Researcher: The target is a universal stress protein from Haloplanus: MVQRMLVTALVPAAETDEAVSAARCTFDRLVGFGTREPVFESYAMFDHETVSRDRWGDWPPATRVRTEPGASLLERQWAETLTAFLDRLEQLCDALRAHSSLDLMGDAGDVRRVCAELGATEGPTIYVYDQYGLGIRHRNRLDAVLGQDEQVWIVPAEVRY

The starting nanobody is: QVQLQESGGGLEQAGDSLRLSCAASGLTSSNRVAGWFRQAPGKEREFVAYIRFRFDFTYYTNSVKGRFTISRDNAKNTVYLQMNSLKPEDTAVYYCARGRYGVNFYPEDEYDYWGQGTQVTVSS

The predicted pose of the binder on its target:
């Protein structure tokens, strides 16, 4: 079954076309162009008609992150990041409750796997990426990216995985 | 079999308050999230509010933030939407929805179960 999610890249750029081009490079890295291992199977940016606007909303191809609708998109994506983290945390709680201490002594593989997902910096629990394709999961890191001198743009893409 | 029933809708004046309820039957402990959606006449249904049960995470669409509060009563298996400072633009049919996973809170297809809806009308 093909899974889909809406991801965003935060990229410095002087204007819209530059932001779209920079984010395309970011998403290309995430789908494995070059020597990087693929994180996602494919992507579609909002300058293409194939993106599922009925599912994700009708977003501009790129927006300055501190203006509308860019600010609203970031707020939504950050909330999705948090709820994805909480979902994994809930799975950890369920795994701990479902197993006796003796079961976990013998095989803690499910707990180890969920812990690895909680710590992931890329993949289906990450909704915001920096220009280099590194996932943003901490408010301090997000604030640092947003506070840089260069104008930052938010660029949405539908990814498949 | 899971069934959701909204109640509490009605006609109110601008500035008034209203509390919607969504009682669930047939749900198991695996249901982790709930949402409220609304559909105004001639418009597409839109996300209003989201709650995750275990960690009390909530999220609201911008137009209702600070005015609406989603909550739950675990003992009664009921989710509420407290709607304060009502405006005419809040006029809509309100639907509750429940899901087992709820990773993405705003797409409708993330929710497994839906109520029939309750009408809220706000006059100026």
């Amino acid at each position: 079954m093909v899974q889909r999610m809406l991801v965003t890249a935060l990229v410095p750029a002087a204007e819209t076309d530059e932001a779209v081009s920079a984010a395309r490079c970011t998403f290309d890295r995430l789908v494995g162009f070059g020597t990087r291992e693929p994180v996602f199977e494919s992507y579609a940016m909002f300058d293409h008609e194939t993106v599922s606007r009925d599912r994700w909303g009708d977003w501009p191809p790129a927006t300055r992150v501190r203006t509308e609708p860019g600010a609203s998109l970031l707020e939504r994506q950050w909330a999705e990041t948090l709820t994805a983290f909480l979902d994994r945390l809930e799975q950890l709680c369920d795994a701990l409750r479902a197993h006796s201490s003796l079961d976990l002594m013998g095989d803690a593989g499910d707990v180890r796997r969920v812990c690895a997902e909680l710590g992931a910096t890329e993949g289906p629990t990450i909704y915001v990426y920096d220009q280099y394709g590194l996932g943003i999961r901490h408010r301090n890191r997000l604030d640092a990216v947003l506070g840089q001198d260069e104008q930052v743009w938010i660029v949405p893409a539908e990814v498949r995985y | 079999q899971v069934q959701l029933q909204e109640s509490g809708g009605g006609l109110e004046q601008a500035g008034d308050s209203l509390r919607l309820s969504c009682a669930a039957s047939g749900l198991t402990s695996s249901n982790r999230v709930a949402g409220w959606f609304r559909q105004a006449p001639g418009k597409e249904r839109e996300f209003v509010a989201y709650i995750r049960f275990r960690f009390d995470f909530t999220y609201y669409t911008n137009s209702v933030k600070g005015r609406f509060t989603i909550s739950r009563d675990n003992a009664k298996n009921t989710v509420y939407l407290q709607m304060n400072s009502l405006k005419p633009e809040d006029t809509a049919v309100y639907y509750c929805a429940r899901g087992r996973y709820g990773v993405n809170f705003y797409p409708e297809d993330e929710y497994d179960y839906w109520g029939q809806g309750t009408q809220v009308t706000v006059s100026s």

How does it sit?

Modeller: Every structure and binding effect here is computed, not measured. With each chain numbered sequentially, binder Arg32, Arg52 and Arg54 meet an acidic helical patch of target Asp87, Glu90 and Asp94. Binder Phe55 and Phe57 cover nearby leucines, while CDR3 reaches target Arg55, Trp56 and Glu80. This design is our first reference.

Researcher: What does Y101Q do in CDR3?

Modeller: Computed binding is essentially unchanged. Tyrosine and glutamine both merely graze target Asp87, so the reference stays.

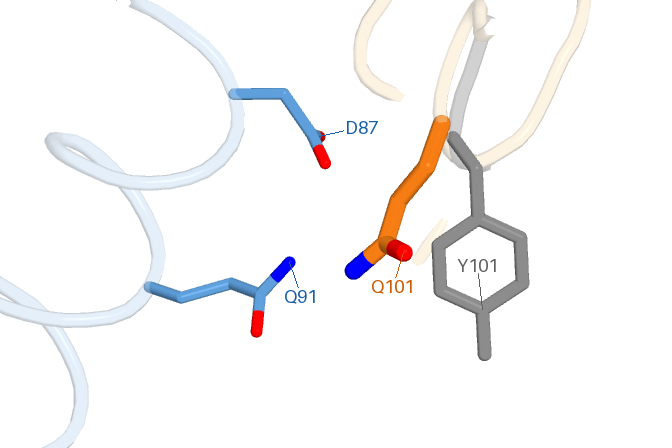
Y101Q beside target Asp87 and Gln91, with the old side chain gray, the new one orange and target residues blue. Dashes in these pictures mark polar contacts in a single prediction; some don't hold up in repeat predictions, and the text doesn't count them.

Researcher: And F57M, in CDR2?

Modeller: The predicted effect is negative. Methionine keeps the ring's contacts with target Leu82 and Leu86 and adds Ala79, but binder Arg52 loses its hydrogen bond to target Thr83. The rigid ring may support its neighbours better.

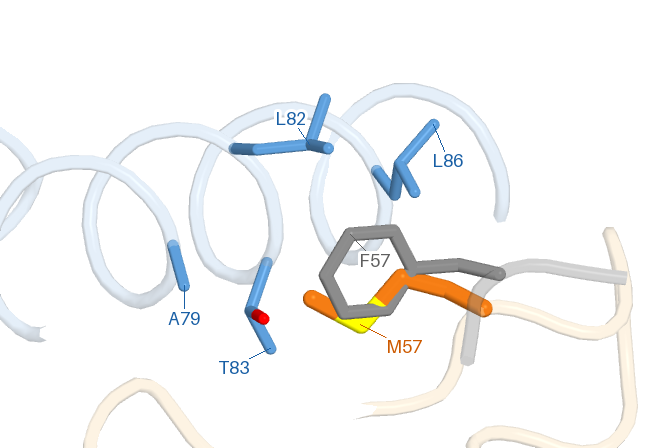
F57M among target Ala79, Leu82, Thr83 and Leu86.

Researcher: What about R54I in the same loop?

Modeller: Computed binding goes down sharply. Arginine lay against target Glu90 and formed a salt bridge with Asp94. The variant cannot be placed reliably, but isoleucine plausibly suits this charged surface poorly.

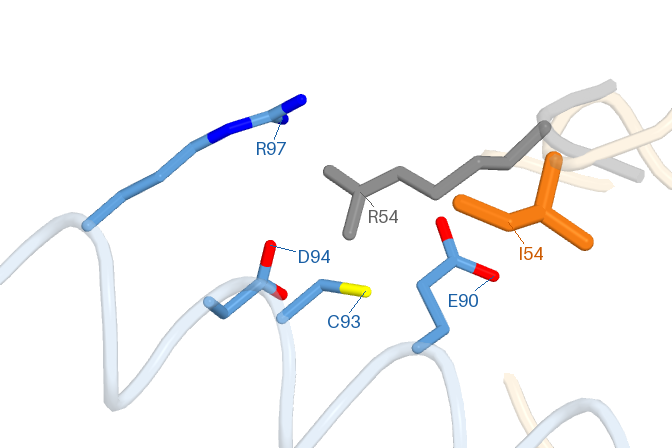
R54I overlaid on the reference pose, near target Glu90, Asp94 and Arg97.

Researcher: How does Y106T fare in CDR3?

Modeller: It is expected to reduce affinity greatly. Tyrosine rested against target Trp56, Arg76 and Glu80. No dependable pose emerges, and threonine is probably too short to span them.

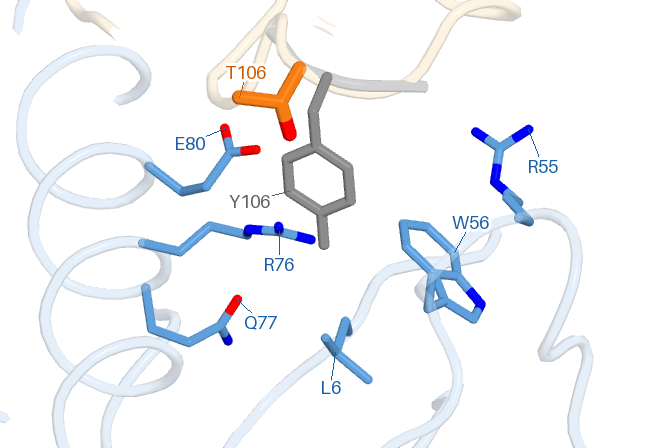
Y106T overlaid on the reference pose, near target Trp56, Arg76 and Glu80.

Researcher: And Y50S in CDR2?

Modeller: The modelled interface deteriorates badly, leaving the pose uncertain. Tyrosine hydrogen-bonded to target Thr83. Serine also has a hydroxyl, but presumably lacks the reach and bulk.

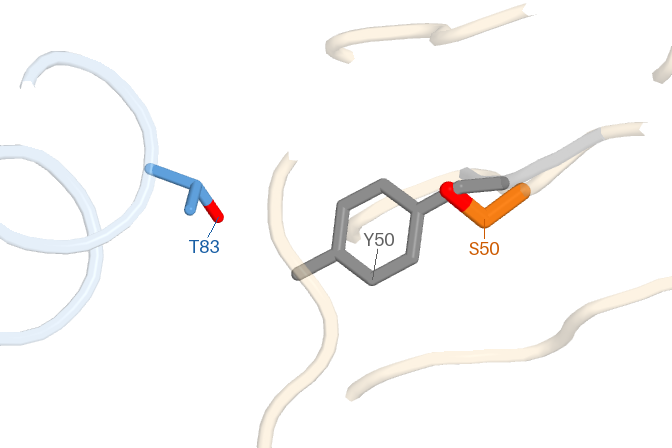
Y50S overlaid on the reference pose, beside target Thr83.

Researcher: What happens with N104D in CDR3?

Modeller: The predicted effect is strongly negative. Asparagine touched target Glu80 and hydrogen-bonded to Tyr127. Aspartate may be repelled by Glu80, though there is no trustworthy pose to show it.

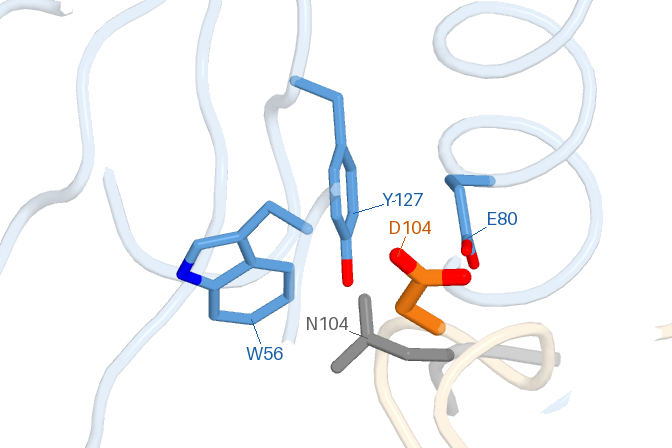
N104D overlaid on the reference pose, near target Trp56, Glu80 and Tyr127.

Researcher: What about Y101R?

Modeller: Computed binding goes up, making this the reference. Where tyrosine hardly met target Asp87, arginine forms a salt bridge, despite target Arg88 nearby. Since glutamine made no real difference, charge or reach probably matters. Binder Val103 gains a backbone hydrogen bond to target Thr83, while binder Tyr50 and Arg52 lose their bonds to it, and Arg52 gives up its Asp87 bridge.

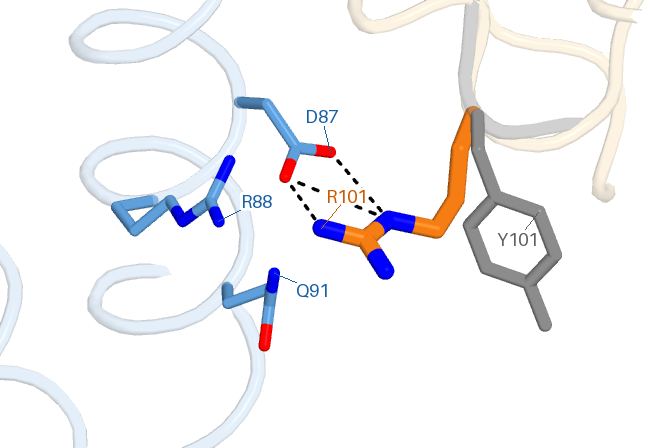
Y101R beside target Asp87, Arg88 and Gln91.

Researcher: And N104G/P107L/E110K, all in CDR3?

Modeller: The modelled interface improves, and all three are carried forward. Glycine trades asparagine's contacts for a backbone hydrogen bond to target Glu80. Leucine leans on target Arg55 as proline did, while lysine brings a like charge near Arg55, where glutamate had no lasting contact. Binder Tyr50 regains its bond to target Thr83, and binder Arg52 its bridge to target Asp87. No single mutation can take the credit.

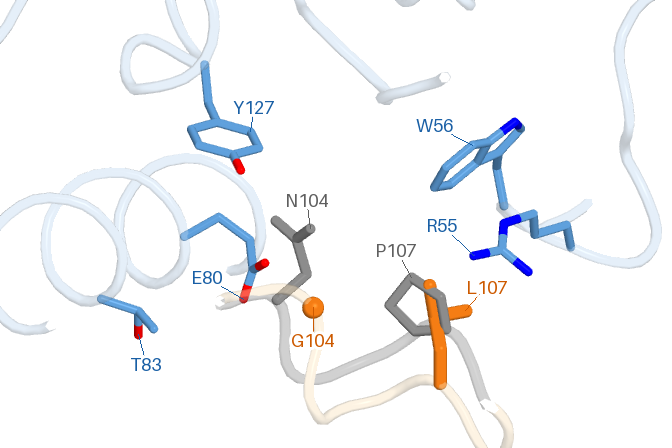
N104G/P107L near target Arg55, Trp56, Glu80 and Tyr127.

Researcher: What does R52K/F57Y/R101Y do across CDR2 and CDR3?

Modeller: This variant is expected to be a far weaker binder, and has no reliable pose. Both arginines paired with target Asp87, one also with Glu90, and the phenylalanine covered target Ala79, Leu82 and Leu86. Disrupted charge pairing or a hydroxyl on that nonpolar patch could be responsible.

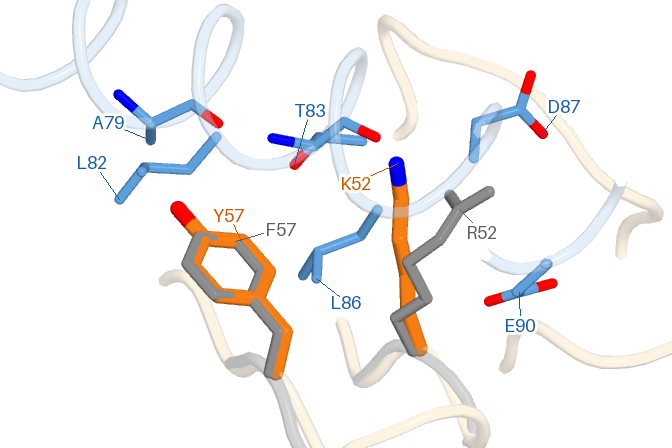
R52K/F57Y overlaid on the reference pose, near target Leu82, Leu86, Asp87 and Glu90.

Researcher: How about F55L in CDR2?

Modeller: The predicted effect is neutral, so the reference stands. Phenylalanine contacted target Leu86 and Leu89, whereas leucine only brushes Leu86, which binder Phe57 also lets go. The contacts don't explain why this costs so little.

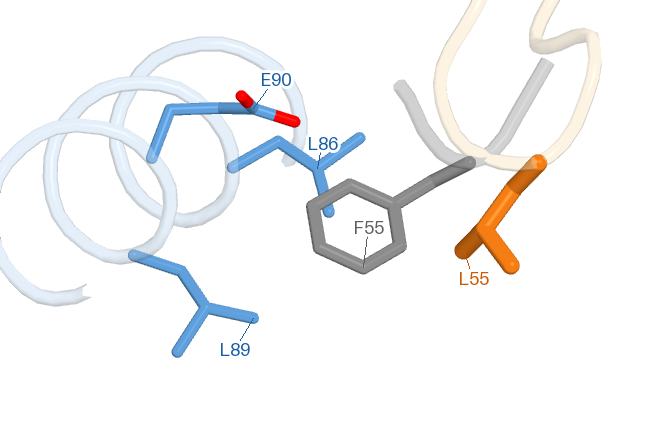
F55L beside target Leu86, Leu89 and Glu90.

Researcher: And F57A/Y59A/V103I, in CDR2 and CDR3?

Modeller: Computed binding goes down steeply. The alanines give up nearly all the rings' packing along the target helix from Glu75 to Leu86. Isoleucine touches target Ala84 and Asp87, where valine touched Thr83 and Ala84. Losing two rings seems the likeliest cause, though the mutations aren't separated.

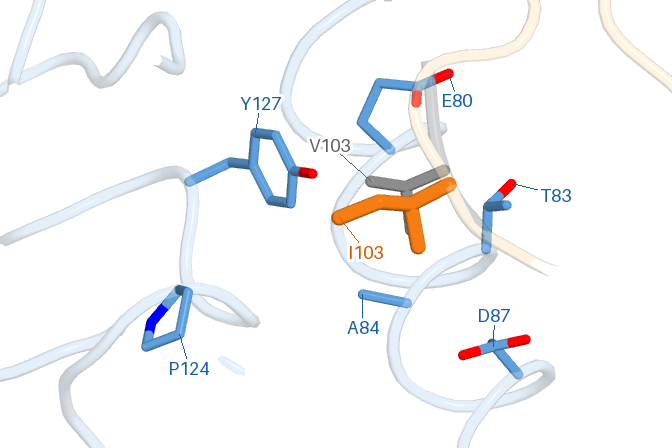
V103I near target Thr83, Ala84 and Asp87.

Researcher: What about R32E/Y50F/L107Y, one in each CDR?

Modeller: Together they are expected to reduce affinity severely. Glutamate loses arginine's salt bridges to target Glu90 and Asp94, and phenylalanine loses tyrosine's hydrogen bonds to target Glu80 and Thr83. Binder Tyr107 adds contact with target Trp56, and binder Arg54 and Arg101 pick up Asp94, apparently without compensating.

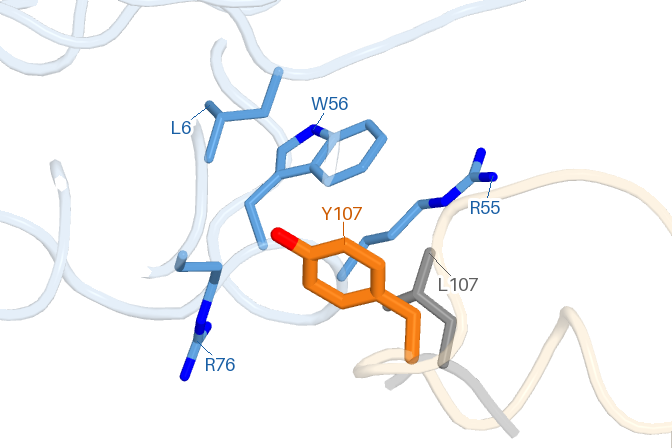
L107Y near target Arg55, Trp56 and Arg76.

Researcher: What does R52N do?

Modeller: It is expected to enhance affinity, and becomes the reference. Arginine bridged target Asp87 and Glu90, whereas asparagine scarcely reaches Glu90. Binder Arg32 now rests on target Glu90, binder Phe105 on target Arg76, and binder Val103 makes a backbone hydrogen bond to target Asp87. However, binder Arg101 loses its salt bridge and Tyr50 its bond to target Thr83. Perhaps a smaller residue lets the loops settle, but the contacts alone don't explain the gain.

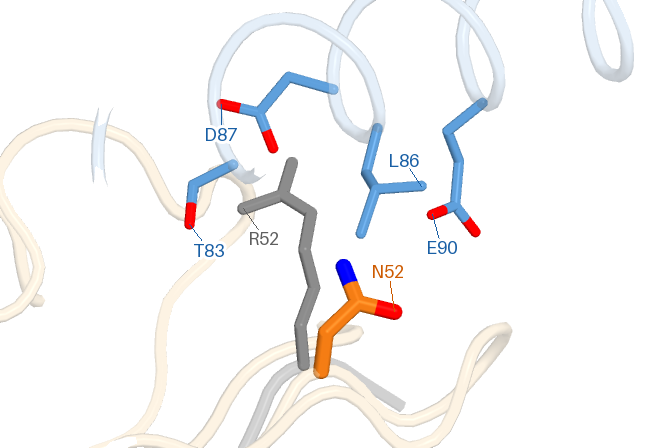
R52N beside target Thr83, Leu86, Asp87 and Glu90.

Researcher: And R32K/F55V/D109G, across the three CDRs?

Modeller: The modelled interface deteriorates. Lysine fails to keep arginine's bridges to target Glu90 and Asp94, valine holds target Leu86 but not Leu89, and glycine drops aspartate's bridge to target Arg55. Any of these could contribute.

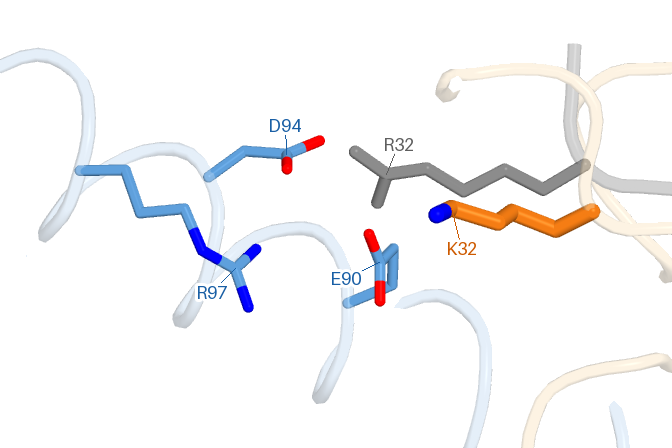
R32K near target Glu90, Asp94 and Arg97.

Researcher: How does R32Y fare in CDR1?

Modeller: The variant is expected to be a weaker binder. Tyrosine still lies against target Glu90 but loses the salt bridges to it and Asp94, suggesting that packing cannot replace charge here.

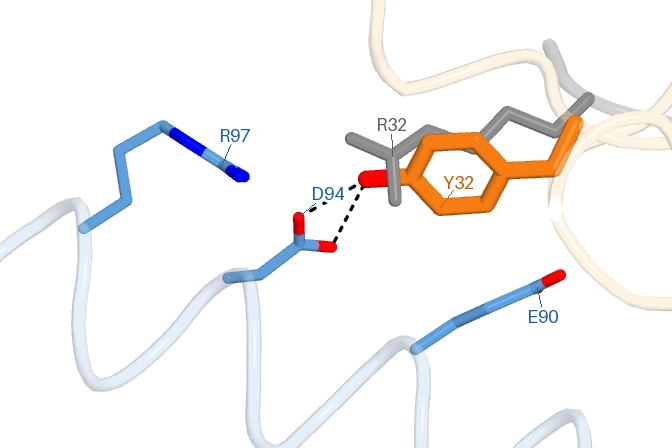
R32Y near target Glu90, Asp94 and Arg97.

Researcher: Which design comes out best overall?

Modeller: The one carrying R52N/Y101R/N104G/P107L/E110K, predicted to bind far better than the start, with a confidently modelled interface: QVQLQESGGGLEQAGDSLRLSCAASGLTSSNRVAGWFRQAPGKEREFVAYINFRFDFTYYTNSVKGRFTISRDNAKNTVYLQMNSLKPEDTAVYYCARGRRGVGFYLEDKYDYWGQGTQVTVSS

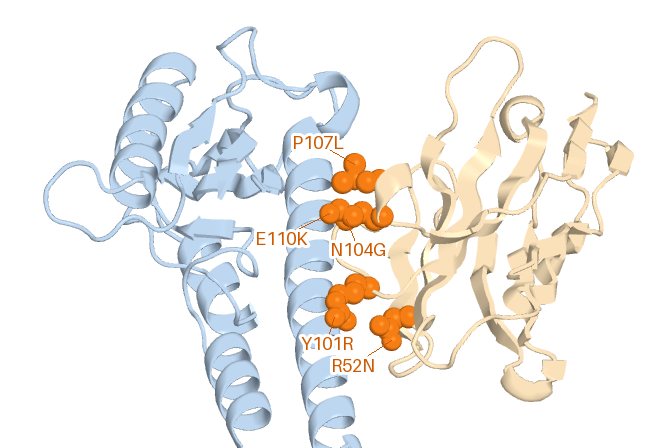
The final complex, with the target pale blue, the binder pale orange and the mutated side chains as orange spheres.

Researcher: So what does this target want from a binder?

Modeller: The predictions favor arginines at binder positions 32, 54 and 101, along the target's acidic stretch from Asp87 to Asp94, yet a smaller, neutral asparagine at 52. They favor aromatic rings at binder positions 50, 57 and 106, and probably 59, with Phe105 packing alongside, while 55 tolerates leucine. In the best model, the CDR3 backbone hydrogen-bonds to target Glu80 and Asp87, and binder Asp109 pairs with target Arg55. They disfavor shrinking Tyr50 or Tyr106 to small polar residues, removing the charge at 32 or 54, and placing an acid at 104 beside target Glu80.